# Editing a minibinder against homoserine dehydrogenase

The target is a bacterial homoserine dehydrogenase: MRTIGILGFGTVGKSVYDIFNEQKTSVEKALGSPAAVKKILVRDIEKHRRENSQLNLFTQDINEVIEDPEINTVIEVTGGAIFPAIKQAMINGKDIITANKALVSAHMEELHRLADEHRVELKYEASVGGAIPVIEKIADIKCLNEITGIQAVLNGTCNYILTAMENKLRFAEALEKAQAQGFAEADPSADIDGLDTMRKLRILARLAFGIPVREQDIAVEGIRAVGSEEVLTRKAEGLKLKLIAEAHKTPEDIRASVKPVPVPAGTVLGSLVNGENAVIIHCSNAGTLTFKGLGAGGRPTAFSVLKDLLNLKTR

The starting binder has 65 residues: DEEELKRLQEEAEKILEQYENLDDDEVLEKILQEAEDVAGDKYLVVLIRDDDEAWVPLVRPKASN

The two are predicted to dock like this:
């Protein structure tokens, strides 16, 4: 039986719970066993009880999840600084599913070491690319390919802002519009300075190349210095300015960067709108493979979380 | 000790209040490290939130294992 604790009940956590219950028969059929959500960690228990009066699973005590011997699966969707709790959950023999790219990027090697040592599963598909199963597909591709390059658009906030600047908005005006329409947070720094994209690229490059790629080894330039005149000049040339994550491996070197790059409007990367992401993978045998889809959102991200649940090994 | 947990919780909140740019994951990790240094080895510290709500530290005793 899969007994699940959820850490966080924001947009993604609620979507995980909703889809799980809407499709519980299908989930249990795919697992080959019963499954239940036992506890949900939240910041504000009174808020969640009022909004979900029939649901009596909330706690503010993380130990009610990570120390409960009946819970064998932890789904982490707070996006928080939570490594100490995840480490303890793994020590306690629990399988980990996370959407938290910052946790994975900062602690990837130690998390995998802990998973091996304590014989637990660690899955993080939802940390990169939203609904796109790029991490799973990298693993599949590597069975019969050497991966030599990755090119991607991994941040919808930047894509929205750059698109608005194509309509003659200055950067500050485009950012305000993104915030008003829910495409950017009040403090958008991780998105517009390229840090979110860098962390996603670090995860993908480490998996694809099979050797260490550190965050400090990735050259990062965000979109904050992009002028509207450059955006409009590129548009007149048939080009779209995109925040591109790029990593290449040769026998001698690995080079990785995040920066604004003009790309032809008719290409996969040039055609992306709103929250769409795409990842282009250069393979020795398969050639160039491209994966495109929604890179964020409650239900798209929750799909990847639940797909990881279905892929956990039987206990 | 319930009184020590309340004290450590308040100390963690004070550390958090001294920082800006909380959307930066490196800043959050630094806050966590400072709060862990104050709490010591007997306590678990994390920072969590739901969506765009304010960050909250959680301090709990570690289990004995």
């Amino acid at each position: 039986m899969r007994t699940i604790g959820i850490l966080g009940f924001g947009t993604v956590g609620k979507s995980v719970y909703d889809i799980f219950n809407e499709q519980k028969t299908s989930v249990e059929k795919a697992l080959g066993s019963p499954a239940a959500v036992k506890k949900i960690l939240v910041r504000d228990i009174e808020k969640h009880r009022r909004e979900n009066s029939q649901l009596n699973l909330f706690t503010q005590d993380i130990n009610e999840v990570i120390e409960d011997p009946e819970i064998n699966t932890v789904i982490e969707v707070t996006g928080g600084a939570i490594f100490p709790a995840i480490k303890q959950a793994m020590i306690n023999g629990k399988d980990i599913i996370t959407a938290n790219k910052a946790l994975v990027s900062a602690h990837m090697e130690e998390l995998h070491r802990l998973a091996d040592e304590h014989r637990v599963e660690l899955k993080y598909e939802a940390s990169v690319g939203g609904a796109i199963p790029v991490i799973e597909k990298i693993a599949d591709i590597k069975c019969l390919n050497e991966i030599t390059g990755i090119q991607a658009v991994l941040n919808g906030t930047c894509n929205y802002i750059l698109t608005a600047m194509e309509n003659k908005l200055r950067f500050a005006e485009a950012l305000e519009k993104a915030q008003a329409q829910g495409f950017a947070e009040a403090d958008p720094s991780a998105d517009i300075d390229g840090l979110d994209t860098m962390r996603k690229l670090r995860i993908l490059a480490r998996l694809a190349f099979g050797i260490p790629v550190r965050e400090q080894d990735i050259a990062v330039e965000g979109i904050r210095a992009v002028g509207s005149e450059e955006v409009l000049t590129r548009k007149a040339e048939g080009l779209k300015l995109k925040l591109i994550a790029e990593a290449h491996k040769t026998p001698e070197d690995i080079r990785a960067s995040v920066k604004p790059v003009p790309v032809p409007a008719g290409t996969v990367l040039g055609s992306l709108v709103n929250g769409e992401n795409a990842v282009i993978i250069h393979c020795s045998n398969a050639g160039t493979l491209t994966f495109k889809g929604l890179g964020a959102g409650g239900r798209p991200t929750a799909f990847s979380v639940l797909k990881d649940l279905l892929n956990l090994k039987t206990r | 000790d319930e009184e020590e947990l309340k004290r450590l919780q308040e100390e963690a909140e004070k550390i958090l209040e001294q920082y800006e740019n909380l959307d930066d994951d490196e800043v959050l990790e630094k806050i966590l490290q400072e709060a862990e240094d104050v709490a010591g080895d007997k306590y678990l510290v994390v920072l969590i939130r739901d969506d765009d709500e304010a960050w909250v530290p959680l301090v709990r005793p570690k289990a004995s294992n």

The binder's two strands lie against target L41, R43 and I82. The loop between them reaches target F9, G10 and T11, beside K47 and H48. Farther along the site, the binder's second helix and the loop before it meet target A102, D187 and R199.

All structures and binding effects here are computed, and none has been measured. Each trial edits the baseline, meaning the best design so far, and is compared with it.

## Trial 1: D23E and D25P

D23E with D25P likely makes a tighter binder. E23, in the loop before helix 2, still touches target D187 but holds its negative charge farther from that residue's. P25 gives up a salt bridge to target R199 while staying against R199 and A102, and binder E29 gains a hydrogen bond to target H107. Proline often suits the start of a helix, though either edit could be responsible. Both enter the baseline.

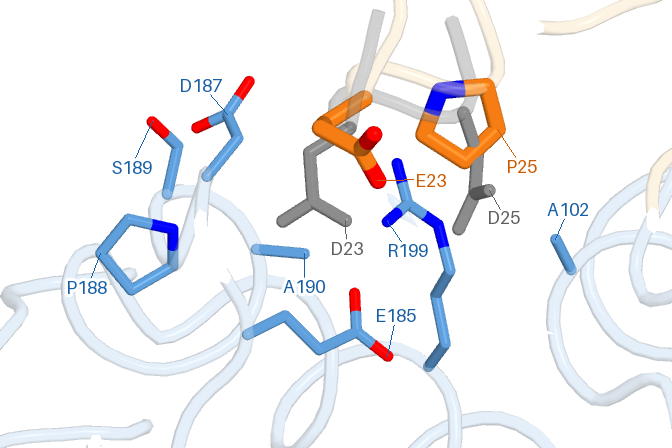
D23E and D25P near target A102, D187 and R199, with old side chains in gray, new ones in orange and target residues in blue. Dashes in these pictures mark polar contacts in a single prediction; the discussion ignores those that don't recur across predictions.

## Trial 2: D51G and P61V

The D51G, P61V variant shows greatly reduced predicted binding. Loop residue D51 sits against target G10 and hydrogen-bonds to both the backbone and side chain of T11; glycine keeps none of this. On strand 2, V61 loses a backbone hydrogen bond to target N63. Either loss could matter, and the baseline stays.

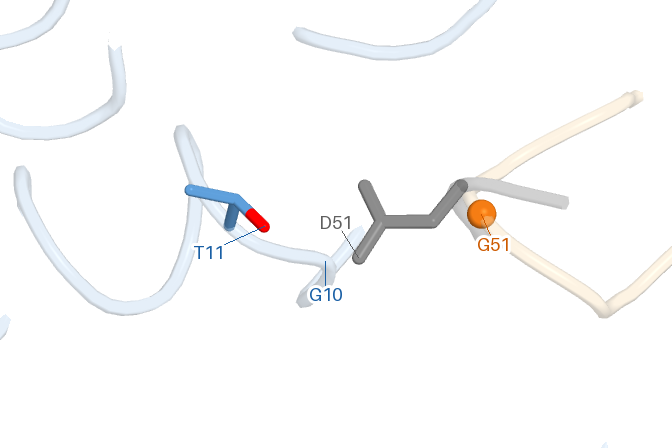
D51G beside target G10 and T11.

## Trial 3: D50R and V56I

With D50R and V56I, the binder's modelled hold is much weaker. Loop residue D50 hydrogen-bonds to target H48 and the backbone of F9. Arginine abandons both for target R43, and binder D51 loses part of its grip too. I56 touches R43 as valine does, so the likelier culprit is a positive charge entering a basic patch.

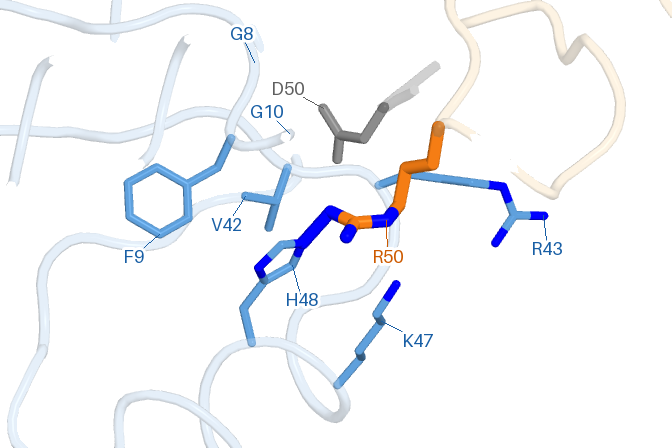
D50R among target F9, R43, K47 and H48.

## Trial 4: E29L, I48L and D52Q

E29L, I48L and D52Q together likely make a far looser binder. L29 cannot hydrogen-bond to target H107. L48, on strand 1, keeps target R43 and T78 but loses L41, and binder D50 drops its hydrogen bonds. Q52 removes a negative charge near target E185, but any benefit appears to be outweighed.

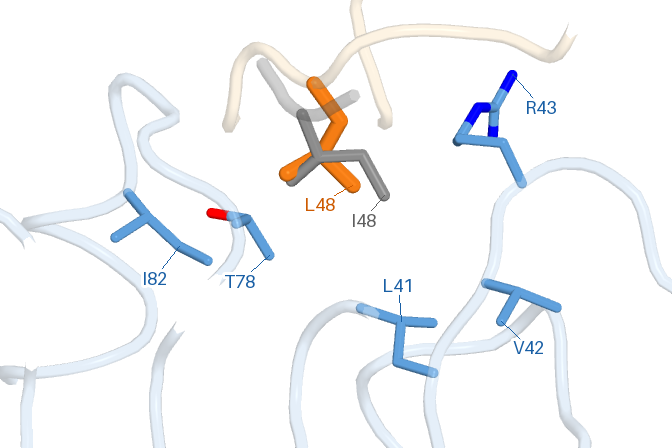
I48L near target L41, R43 and T78.

## Trial 5: I48F and A63H

The I48F, A63H variant shows essentially unchanged predicted binding. F48 retains isoleucine's contacts with target L41, R43 and T78 and adds V42, so there seems to be room for a ring. Near the binder's tail, H63 loses touch with target E67. Neither edit is kept.

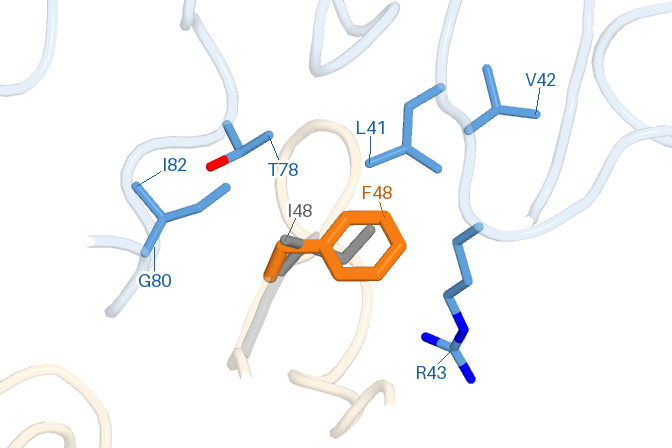
I48F against target L41, V42, R43 and T78.

## Trial 6: V46F, E53A and L58I

With V46F, E53A and L58I, the computed hold is weaker. F46 extends strand 1's reach from target I82 to I62, but I58 leaves target L41. In the loop, A53 forfeits salt bridges to target R43 and K47, a plausible cost on such a positive surface.

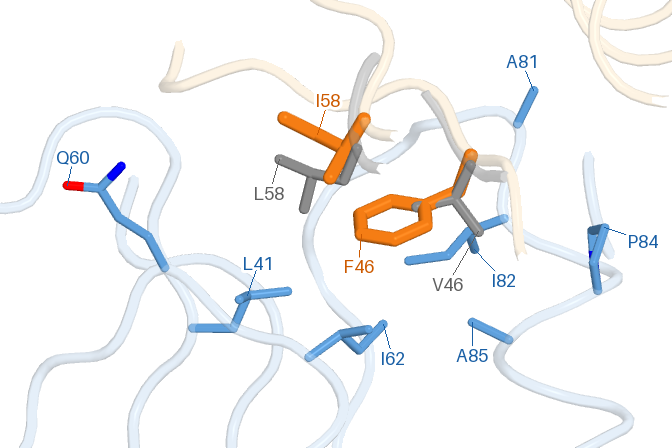
V46F and L58I near target L41, I62 and I82.

## Trial 7: E23D, E36I and W55F

E23D, E36I and W55F likely leave the binder neither tighter nor looser. D23 brings its charge close to target D187 again, and position 36 only grazes target P84 with either side chain. The smaller F55 largely withdraws from target G79 and G80, which suggests that tryptophan's contact there is dispensable. The baseline stays.

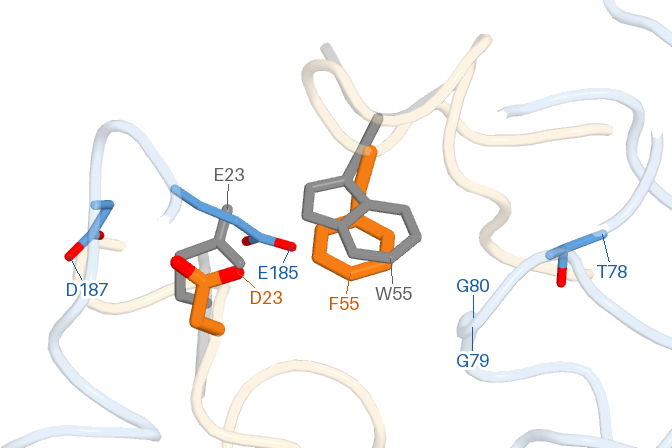
E23D and W55F with target G79, G80, E185 and D187.

## Trial 8: D50E, A54P and S64N

The D50E, A54P, S64N variant shows improved predicted binding. One carbon longer than aspartate, E50 forms a salt bridge with target K47. It still touches F9 and G10 and hydrogen-bonds to H48, though the bond to F9's backbone goes.

P54 loses a backbone hydrogen bond to target R43 but may stiffen the loop, and N64 makes no lasting contact. E50 offers the most direct explanation, without having been tested alone. All three join the baseline.

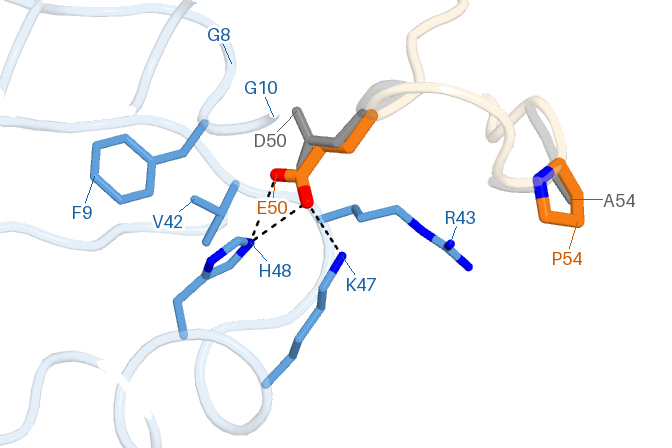
D50E among target F9, G10, K47 and H48.

## Trial 9: E50S, D51A and A63G

With E50S, D51A and A63G, the predicted hold is far weaker. S50 loses the links to target K47 and H48, while A51 lets go of target G10 and T11. G63 gains a backbone hydrogen bond to target E67, apparently little compensation for removing two neighboring carboxylates.

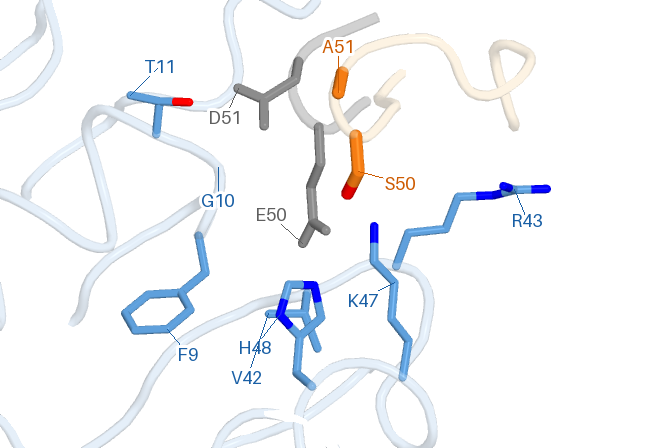
E50S and D51A near target G10, T11, K47 and H48.

## Trial 10: P25I and E26V

P25I with E26V likely makes a looser binder. I25 touches target A102 and R199 just as proline does, and V26 removes a negative charge near target E215. The contacts don't explain the decline; two beta-branched residues may simply be a poor way to begin helix 2.

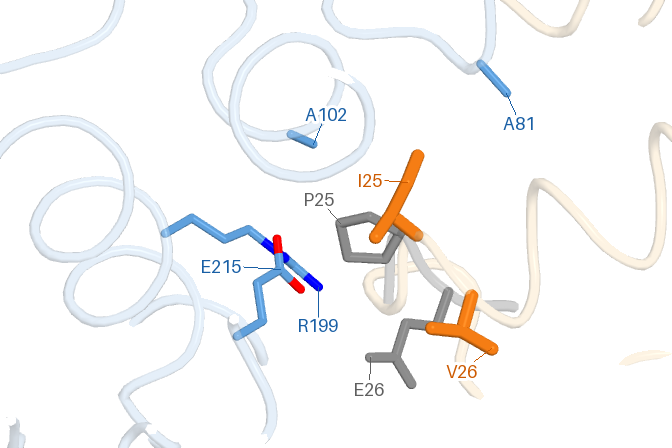
P25I and E26V near target A102, R199 and E215.

## Trial 11: E23R, E50Y and L58H

The E23R, E50Y, L58H variant shows sharply reduced predicted binding. R23 turns repulsion into a salt bridge with target D187. However, Y50 trades target K47 and H48 for V42 and R43, binder D51 loses its hydrogen bonds to target T11, and H58 leaves target L41. Disruption of the acidic loop probably dominates.

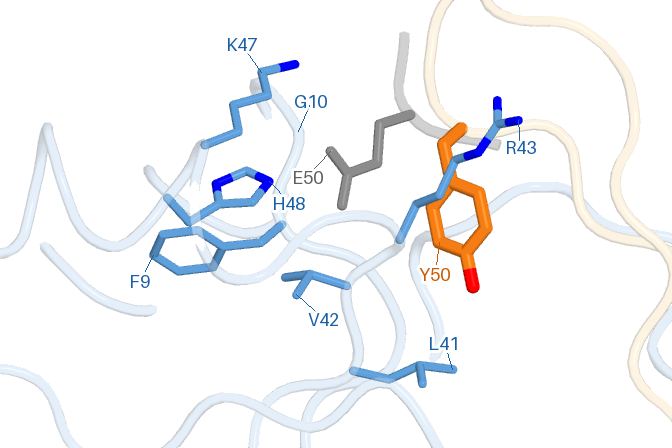
E50Y near target V42, R43, K47 and H48.

## Trial 12: L28F, I48F and E53M

With L28F, I48F and E53M, the modelled hold is much weaker. F28 brings helix 2 against target A81, and F48 adds target V42 and R43, while binder D24 loses its salt bridge to target R199. M53 touches target R43 and K47 but cannot pair with their charges. Since I48F was tolerated earlier, suspicion falls on the other two edits.

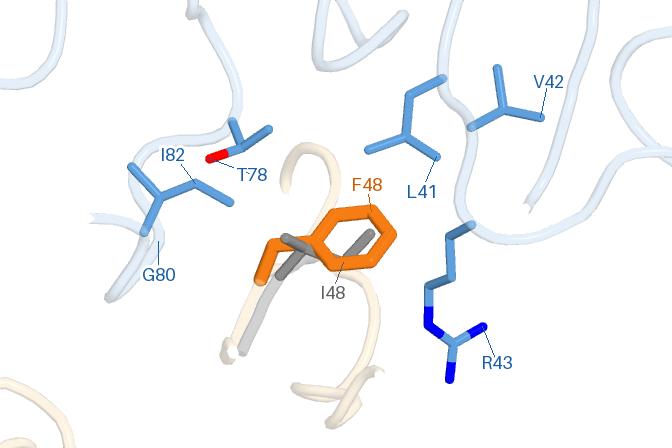
I48F against target V42, R43 and T78.

## Trial 13: E23P and R60S

E23P with R60S likely makes a much looser binder. P23 stays against target D187 without the charge repulsion, although proline could strain this loop. On strand 2, the short S60 gives up a salt bridge to target D61 and scarcely reaches the surface. The two effects cannot be separated here.

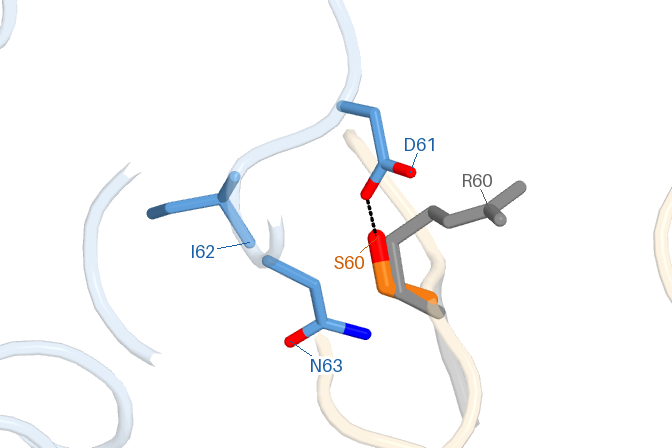
R60S near target D61, I62 and N63.

## Trial 14: V56E and R60Y

The V56E, R60Y variant shows about the same predicted binding as the baseline. E56 adds a salt bridge to target R43. Y60 loses the one to target D61, but lies against D61 and I62 and hydrogen-bonds to the backbone of Q60. Reach may matter more than charge at position 60, unless E56 is masking a loss. Neither edit is kept.

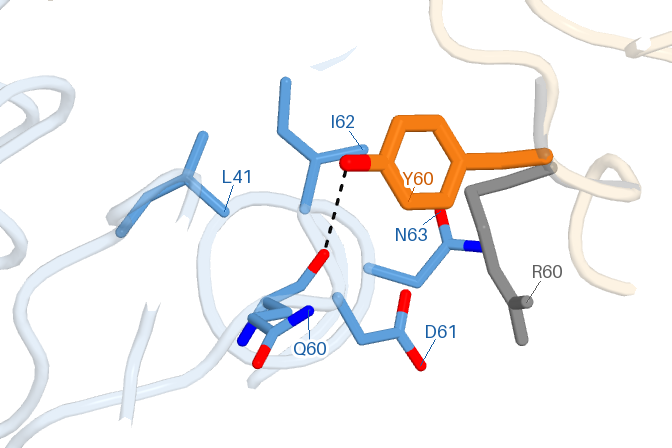
R60Y beside target Q60, D61 and I62.

## Trial 15: E23D, P25D and E29Q

With E23D, P25D and E29Q, the computed hold is weaker. Positions 23 and 25 regain their original aspartates, but D25 now only brushes target A102 and R199. Binder D24 loses its salt bridge to R199, and Q29 drops the hydrogen bond to target H107. As E23D was tolerated earlier, the helix edits seem the likelier cause.

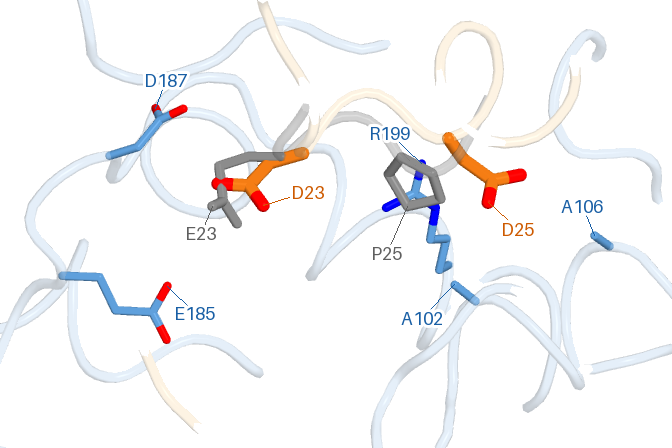
E23D and P25D near target A102, D187 and R199.

## Trial 16: E26I, R49Y and L58I

E26I, R49Y and L58I likely make a far looser binder. In the loop, Y49 exchanges a salt bridge with target E185 for contact with G79, while I58 leaves target L41. I26 removes a charge near target E215, yet binder D24, P25 and L32 all lose contacts. The damage looks spread across the interface.

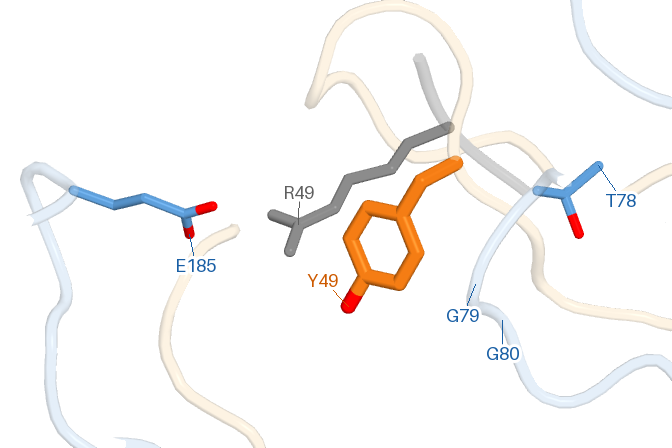
R49Y near target G79 and E185.

## What this target wants

The best design by prediction comes from trial 8 and carries D23E, D25P, D50E, A54P and S64N: DEEELKRLQEEAEKILEQYENLEDPEVLEKILQEAEDVAGDKYLVVLIREDDEPWVPLVRPKANN

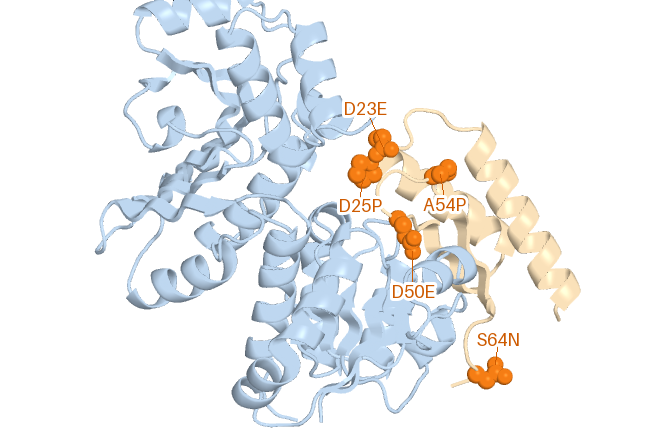
The whole final complex, with the target in pale blue, the binder in pale orange and side chains that differ from the start as orange spheres.

Above all, the predictions favor an acidic loop between the binder's strands: E50 for target K47 and H48, D51 for target G10 and T11, and E53 for target R43 and K47. Every variant that removes one of these charges fares worse, although other edits always come along.

On helix 2, they favor proline at 25 against target A102 and R199, with D24 just before it pairing with R199 and E29 reaching target H107. Along the strands, the preferred design keeps hydrophobic L44, V46 and L47 against the target's A81 to A85 stretch, isoleucine at 48 and leucine at 58. Position 60 seems to need a long side chain, and arginine at 49 supplies a partner for target E185.

The changes to avoid, on these predictions, are neutral or positive replacements for the loop acids at 50, 51 and 53, and beta-branched residues at the start of helix 2. Larger aromatics add contacts in several places, but no variant that introduces one is predicted to bind more tightly.